# Side-chain swaps in a nanobody against a MalT-like TPR protein

## The starting design and how it sat

The starting design was a nanobody set against a largely helical surface of a MalT-like TPR region domain-containing protein. All structures and binding effects described here were computed, not measured.

Target sequence: MSTETMDVFHKKTAVTLFNGVWDLMEKETRSQQETDAMIHMAHASRYHWEQAGNALNLSRGEWQISRVYAILGRAEPALYHAHRNLEICLSNEIRDFDLAYAYEALARAYLTAGDGTKYSEYMETAILAAGQIDKEENRTLLENDLNQLKLHAAKLGW

Starting nanobody: QVQLQESGGGLVQPGGSLRLSCAASGFTLSKFVMNWVRQAPGEGREWVSSIISVVDKAYYADSVKGRFTIARDNVKNTLYLLMDSLKSDDTAVYYCARIRGIGGLDDDDNVSWGQGTQVTVSS

A model of the two together, with the target as the first chain:
Amino acid sequence: MSTETMDVFHKKTAVTLFNGVWDLMEKETRSQQETDAMIHMAHASRYHWEQAGNALNLSRGEWQISRVYAILGRAEPALYHAHRNLEICLSNEIRDFDLAYAYEALARAYLTAGDGTKYSEYMETAILAAGQIDKEENRTLLENDLNQLKLHAAKLGW
Amino acid sequence: QVQLQESGGGLVQPGGSLRLSCAASGFTLSKFVMNWVRQAPGEGREWVSSIISVVDKAYYADSVKGRFTIARDNVKNTLYLLMDSLKSDDTAVYYCARIRGIGGLDDDDNVSWGQGTQVTVSS
């Protein structure tokens, strides 16, 4: 198997797994098997990007892992991977849309952790970053996620 | 299996109107940010409009503001683009798109596209 064939395999597999995680995240309820698959697929997607991806792919992989754990109510790994997302963005000068989403991931992870002070800090940072996103279509995507997060916080009395 | 199927394109004169439809299957359209994107011959893709899931708010590119309206019918699971006051510059293939992931419209691997419908504005 050639190096080019292995690179294509890793990239294709990473994308397939990422989309499979989205299918599972969208479900209102998940069996134990589906929950296990969601976790494993998110980590496997990130691993395949390590083999053949770039820093942008790695940062988005960390973002998805953080989102998975936040959906599952697991604050510690949600925080870990949200911080990894931000670290990859900052150390690789990844800005605009992806940096703003790293702040969204942190706000979501701190909401999951029950830390209202940190949630508010990162939510405010994410809102400011959203306003600076160059392409309006990209700004719209993030604003939708931030509005959903605000509604969640409001249901908790925040 | 996610599918998006556009229809309603055609040939119109400048100043005319069209309504595009995008029938969605395999997912609930109202749960996502939905988009219209167009591509003129020899050009890159141009974002046209989005409708968001949370507050039923629509967004438009400057080139179409005041002329185009995005809407959805949750019963029929269908997205619409109502186009008025059409200009020759609006000639393009129009796609509806669902984005998953944080790659935006630039990351085709995470976008579900329809097949497109041709709109031609000429005298």

Numbering runs sequentially along each chain and follows no antibody scheme. Of the nanobody's binding loops, CDR1 met target Glu26 and Glu28, while CDR2 lay along the helix carrying target Thr140, Asn144 and Gln148. CDR3 paired with target Asp23, Glu26, Arg60 and Lys135 through opposite charges and reached an aromatic patch around target Trp63. Each variant was made from the best design so far, the incumbent, and compared with it.

## p.Tyr59Pro/p.Asp109Glu

In CDR2, Tyr59 touched target Thr140 and hydrogen-bonded to Glu143; in CDR3, Asp109 touched target Val15 and made a backbone hydrogen bond with Asn19. With proline and glutamate, the prediction was about level, and the incumbent stayed. Pro59 met target Glu136, and Glu109 kept only the Val15 contact, suggesting that the lost hydrogen bonds were dispensable or compensated.

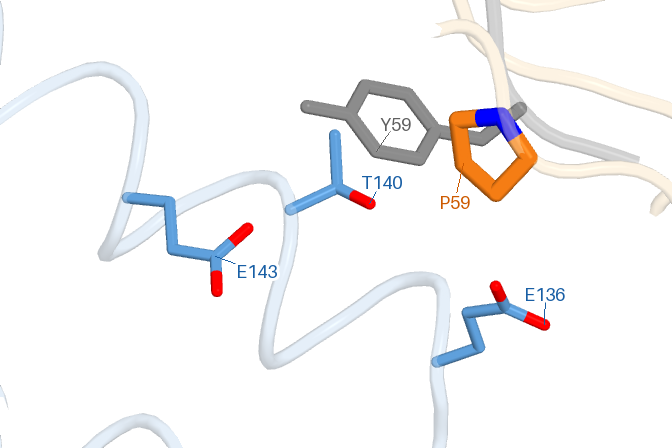
The p.Tyr59Pro swap, with the old side chain gray, the new one orange, and target Glu136, Thr140 and Glu143 blue. Dashes in these pictures mark polar contacts in a single prediction; only those that persist from model to model count as bonds in the text.

## p.Phe32Lys/p.Ile102Glu

Binder Phe32 rested on target Glu26, and binder Ile102 on target Arg60, Trp63, Phe97 and Tyr101. Swapping them for lysine and glutamate put the variant far behind in the prediction. The model could not place it reliably. A charge in the aromatic patch may have been costly, but neither swap was tested alone.

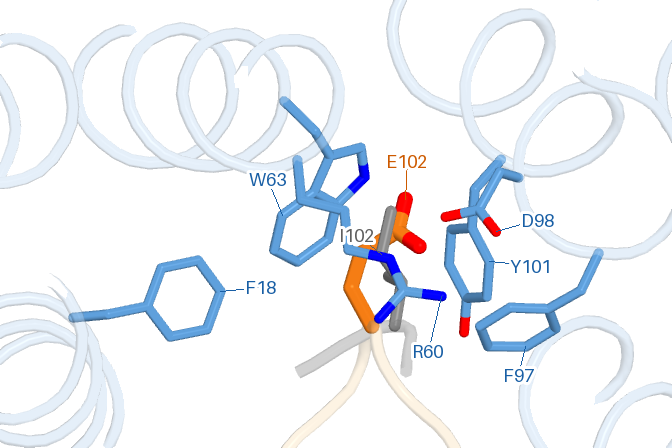
The p.Ile102Glu swap beside target Arg60, Trp63, Phe97 and Tyr101.

## p.Val33Asp/p.Arg100Lys

Val33 of CDR1 lay against target Leu141 and Asn144, while Arg100 of CDR3 touched target Trp22 and formed salt bridges with Asp23 and Glu26. The calculation heavily disfavored the aspartate and lysine replacements. No trustworthy binding arrangement emerged. Burying an acid beside leucine, losing arginine's broad charged tip, or both could have been responsible.

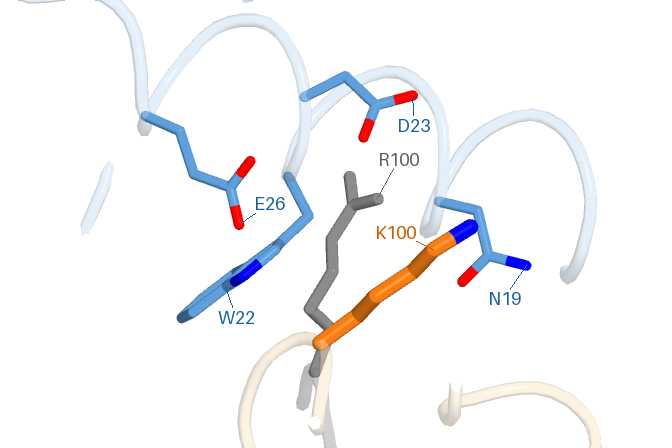
The p.Arg100Lys swap with target Asn19, Trp22, Asp23 and Glu26.

## p.Gly101Glu

Glutamate replaced Gly101 of CDR3, which had only grazed target Phe18 and Trp22. The modelled interaction got weaker. Glu101 reached target Trp22, Tyr101, Leu141 and Asp145, and the salt bridges of binder Asp106 and Asp107 disappeared. Repulsion from target Asp145 probably helped to outweigh the added packing.

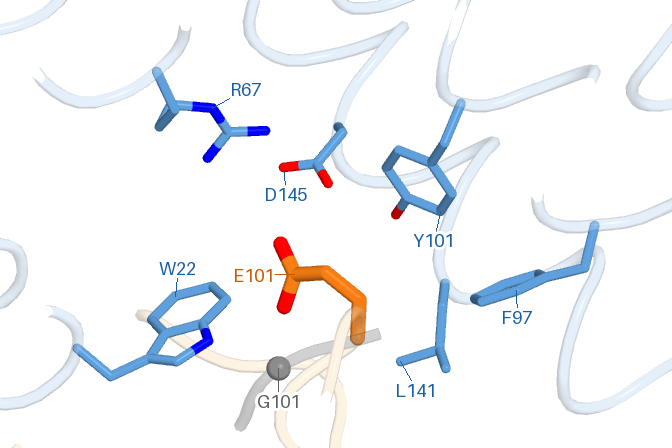
The p.Gly101Glu swap near target Trp22, Tyr101, Leu141 and Asp145, with the old binder overlaid on the new pose.

## p.Val54Leu

Val54 of CDR2, swapped here for leucine, touched target Asn147, Gln148 and Leu151 and made a backbone hydrogen bond with Asn144. By the model, this variant was less likely to bind. Leu54 retained only target Gln148 and Leu151, so the longer side chain may have pushed the loop away from the helix.

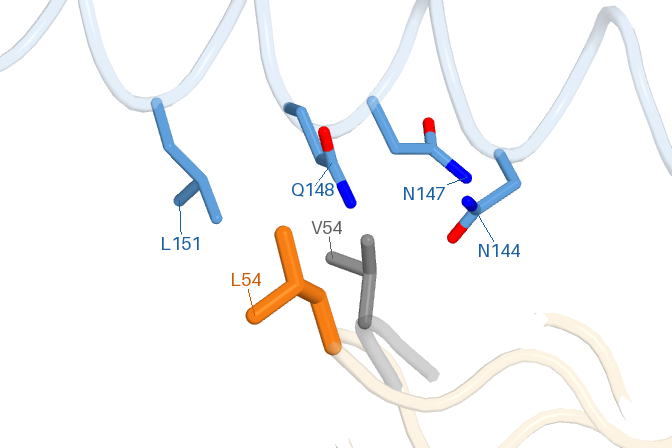
The p.Val54Leu swap alongside target Asn144, Asn147, Gln148 and Leu151.

## p.Ile102Pro

Proline replaced Ile102 of CDR3, which sat against target Arg60, Trp63, Phe97 and Tyr101. The variant came out ahead in the prediction and became the incumbent. Pro102 kept all those partners except Phe97, so extra contact did not explain the gain. Proline restricts the backbone and may have held the loop in a suitable shape.

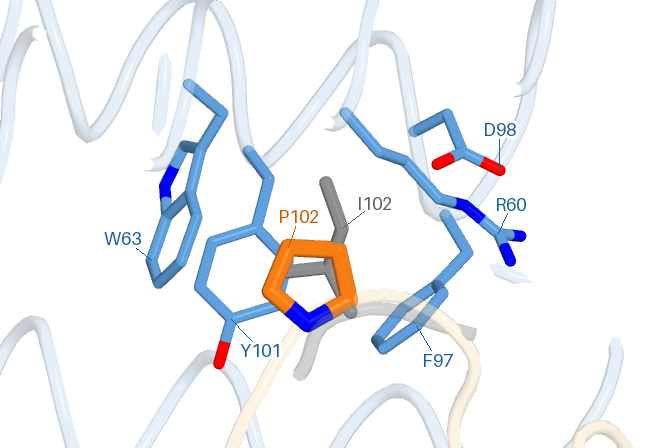
The p.Ile102Pro swap among target Arg60, Trp63, Phe97 and Tyr101.

## p.Tyr59Leu/p.Gly104Ser

Binder Tyr59 engaged target Thr140 and Glu143, while Gly104 of CDR3 brushed target Phe97, Asn138 and Leu141. With leucine and serine, the modelled interaction got much weaker. Leu59 lost the hydrogen bond to Glu143, and Ser104 made only faint contacts. Since that bond had vanished earlier without evident cost, the loop may have needed glycine's flexibility, though the swaps were not separated.

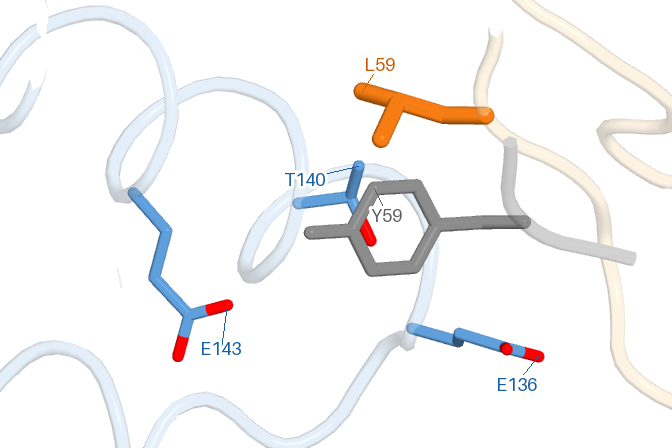
The p.Tyr59Leu swap facing target Glu136, Thr140 and Glu143.

## p.Ser53Asn/p.Asp106Phe

Ser53 of CDR2 hydrogen-bonded to target Asn144 and Gln148, and Asp106 of CDR3 formed a salt bridge with target Lys135. Asparagine and phenylalanine together were strongly disfavored by the calculation. Asn53 held target Asn144 but lost Gln148, while Phe106 merely skimmed target Glu137. Lost polar pairing and a poorly buried ring were both plausible costs.

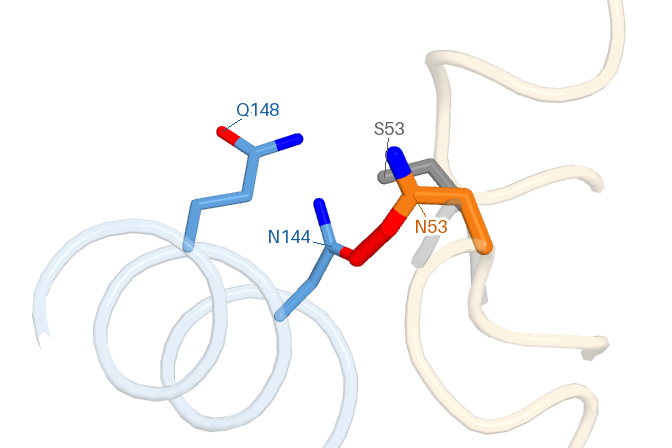
The p.Ser53Asn swap with target Asn144 and Gln148.

## p.Phe32Tyr/p.Asn110Gln

Tyrosine replaced Phe32 of CDR1, which leaned on target Glu26, and glutamine replaced Asn110 of CDR3, which touched target Phe18. The modelled interaction got stronger, and both swaps were carried forward. Tyr32 kept the packing and added a hydrogen bond to Glu26, while Gln110 stayed on Phe18. The new hydroxyl offered a likely explanation, although glutamine may also have contributed.

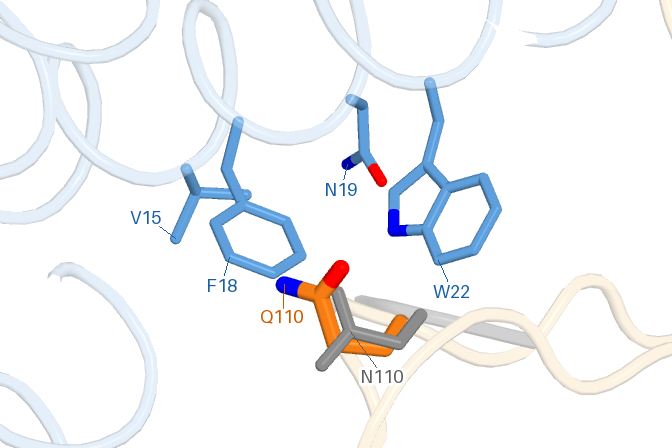
The p.Asn110Gln swap near target Val15, Phe18, Asn19 and Trp22.

## p.Pro102Met

Binder Pro102, lying against target Arg60, Trp63 and Tyr101, became methionine. This variant fell behind in the prediction. Met102 kept those partners and added target Asp98, and binder Gln110 gained a hydrogen bond to target Asn19. As in the comparison with isoleucine, proline's rigidity seemed to matter more than additional contact.

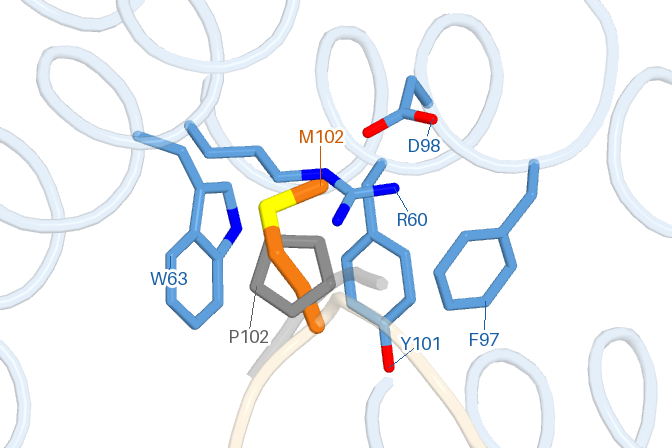
The p.Pro102Met swap among target Arg60, Trp63, Asp98 and Tyr101.

## p.Ser53Trp/p.Gly103Phe

Binder Ser53 hydrogen-bonded to target Asn144 and Gln148, whereas Gly103 of CDR3 hardly reached target Arg60 and Phe97. Tryptophan and phenylalanine left the modelled interaction about unchanged, and neither was kept. Phe103 nestled into the aromatic patch, but Trp53 retained only the backbone hydrogen bond and packing at target Asn144, and binder Asp106 lost its salt bridge. Gains and losses may have cancelled.

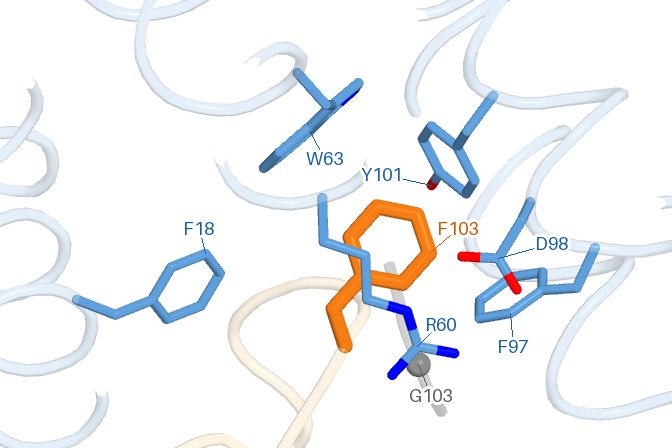
The p.Gly103Phe swap beside target Arg60, Trp63, Phe97 and Tyr101.

## p.Asp106Trp

Tryptophan replaced binder Asp106, the salt-bridge partner of target Lys135. The model rated the variant far less likely to bind. Trp106 lay against target Lys135 and Glu137 and hydrogen-bonded to the latter, while binder Arg100 lost its bond to the backbone of target Asn19. The preceding variant had shed the same salt bridge without net cost, so aromatic bulk or the missing negative charge may have mattered more than that particular pairing.

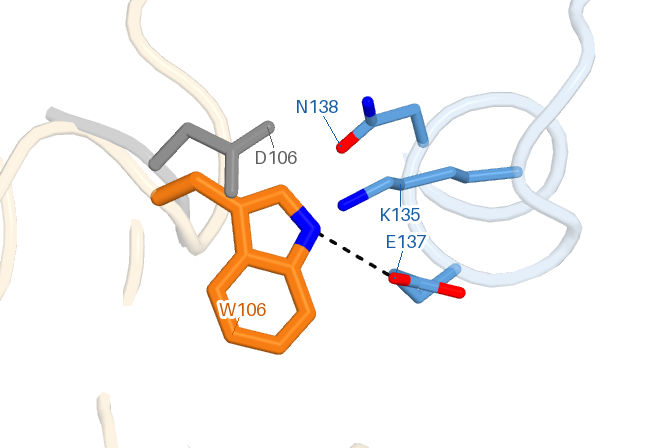
The p.Asp106Trp swap with target Lys135, Glu137 and Asn138.

## p.Asp107Glu

Asp107 of CDR3, which formed a salt bridge with target Arg60, was lengthened to glutamate. The calculation favored this variant, making it the incumbent. Glu107 kept the bridge. CDR2 gained packing against target Thr140, Glu143 and Asn147, while binder Val54, Pro102 and Leu105 gave up some contact. The longer reach perhaps let the nanobody settle differently while preserving the charge pair.

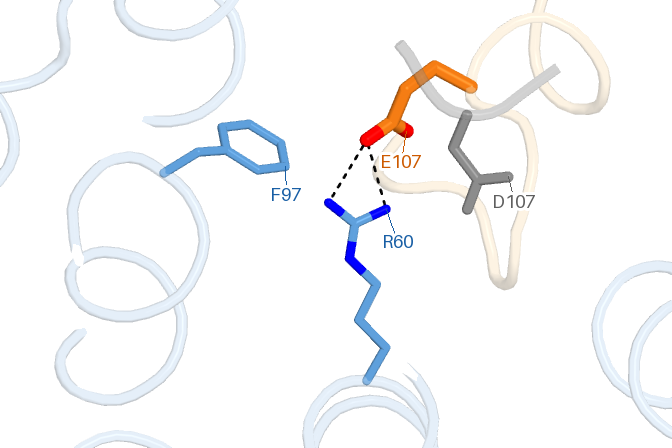
The p.Asp107Glu swap next to target Arg60 and Phe97.

## p.Ser50Gln/p.Gln110Val

Ser50 of CDR2 touched target Thr140, and binder Gln110 now touched target Trp22 and hydrogen-bonded to Asn19. With glutamine and valine respectively, the variant came out far behind in the prediction. Gln50 bonded to target Thr140 and the Glu137 backbone, and Val110 met target Phe18. However, the nanobody shifted, and its Ser53 lost hydrogen bonds to target Asn144. Either swap could have caused the displacement.

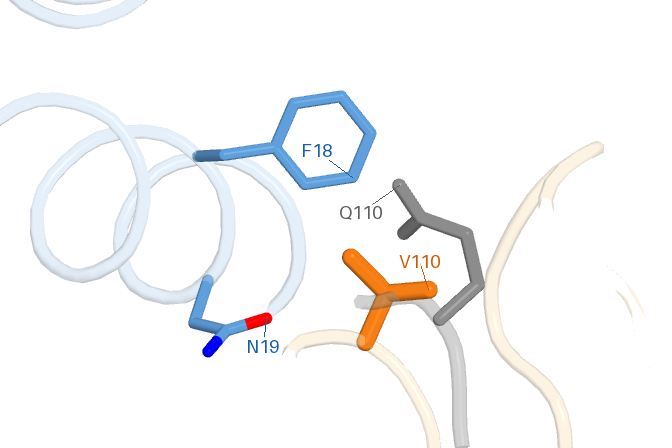
The p.Gln110Val swap near target Phe18 and Asn19, with the old binder overlaid on the new pose.

## p.Tyr32His/p.Gly101Trp

Binder Tyr32 packed against and hydrogen-bonded to target Glu26, while binder Gly101 lightly brushed target Trp22 and Leu141. Histidine and tryptophan weakened the modelled interaction. His32 lost the hydrogen bond. Trp101 reached target Phe18, Arg60, Trp63 and Tyr101, but binder Pro102 lost its backbone bond to target Trp22. The missing hydroxyl or crowding within CDR3 may have been responsible.

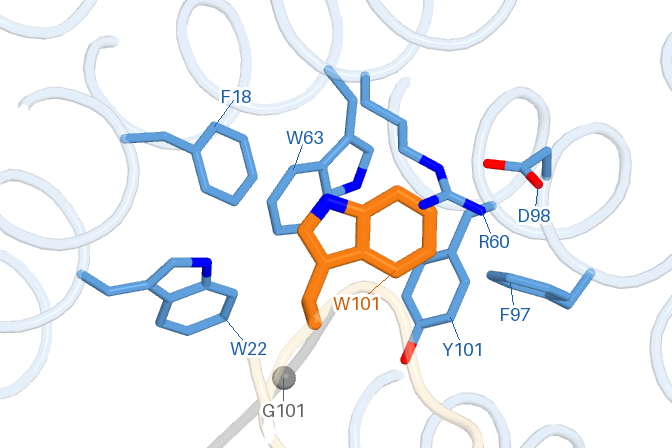
The p.Gly101Trp swap among target Phe18, Trp22, Arg60, Trp63 and Tyr101.

## p.Tyr32Leu

Leucine replaced binder Tyr32, whose ring and hydroxyl engaged target Glu26. The calculation disfavored the swap by a wide margin. Leu32 scarcely reached Glu26, and binder Arg100 also stopped packing there. This isolated swap suggested that tyrosine's reach and hydrogen bonding supported both its own contact and its neighbor's.

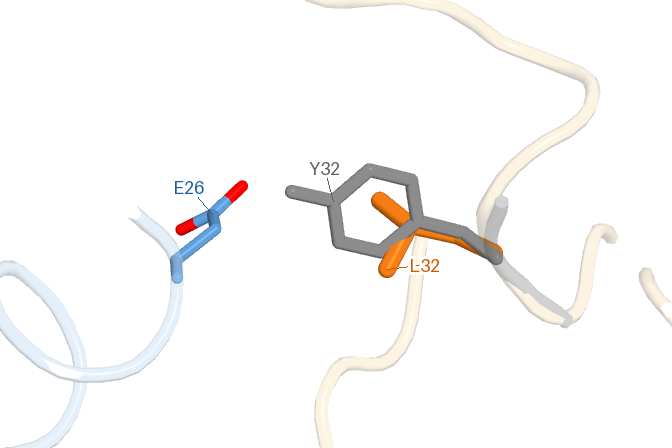
The p.Tyr32Leu swap opposite target Glu26.

## p.Arg100Tyr

Binder Arg100 formed salt bridges with target Asp23 and Glu26, rested on Trp22 and bonded to the Asn19 backbone. With tyrosine there, binding was much less likely, by the model. Tyr100 still contacted target Asn19 and Trp22 but offered the acids no positive charge. A new bridge from binder Arg98 to target Asp23 apparently did not compensate.

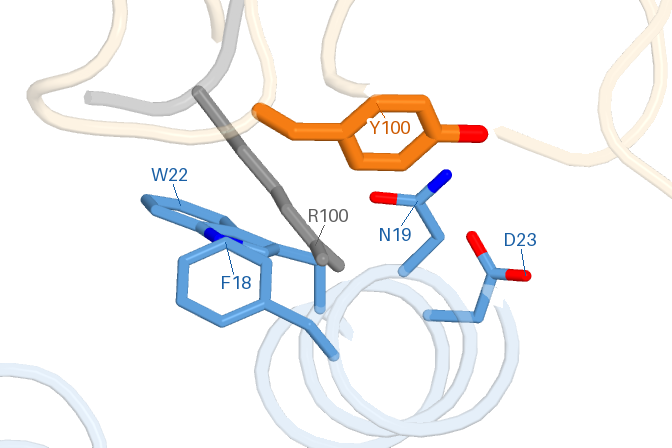
The p.Arg100Tyr swap near target Asn19, Trp22 and Asp23, with the old binder overlaid on the new pose.

## The resulting design

The best design carried p.Phe32Tyr/p.Ile102Pro/p.Asp107Glu/p.Asn110Gln. It came out far ahead of the start in the prediction, with a confidently modelled interface.

Final nanobody: QVQLQESGGGLVQPGGSLRLSCAASGFTLSKYVMNWVRQAPGEGREWVSSIISVVDKAYYADSVKGRFTIARDNVKNTLYLLMDSLKSDDTAVYYCARIRGPGGLDEDDQVSWGQGTQVTVSS

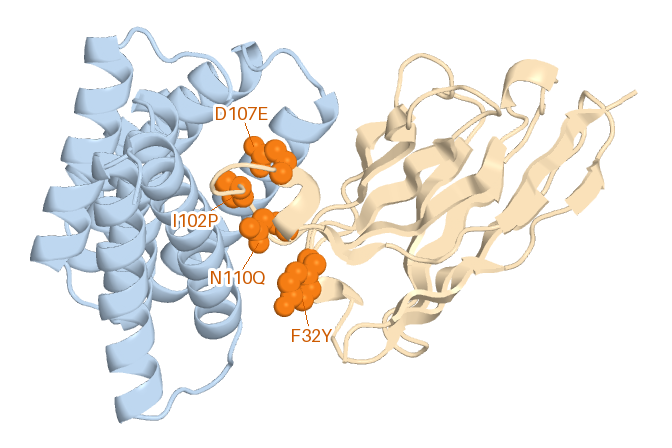
The final complex, with the target pale blue, the binder pale orange and the changed side chains as orange spheres.

## What this target wants from a binder

At the target's acidic Asp23 and Glu26, the predictions favored arginine at binder position 100 and a hydrogen-bonding tyrosine at 32. They preferred compact, rigid proline at 102 against the aromatic patch, and glutamate at 107 opposite target Arg60. Along the target's Asn144 helix, valine at binder position 54 did better than leucine. Support for binder Val33, Ser50, Ser53, Gly104 and Gln110 was less direct, coming only from paired swaps.

The calculations disfavored variants that replaced binder Gly101 with an acid or a large ring, put aromatics at 106, or placed acids at the nonpolar positions 33 and 102, though several of these carried a second swap. Added bulk often made new contacts without improving predicted binding. The favored changes were modest ones that preserved the charge pairing with target Asp23, Glu26 and Arg60.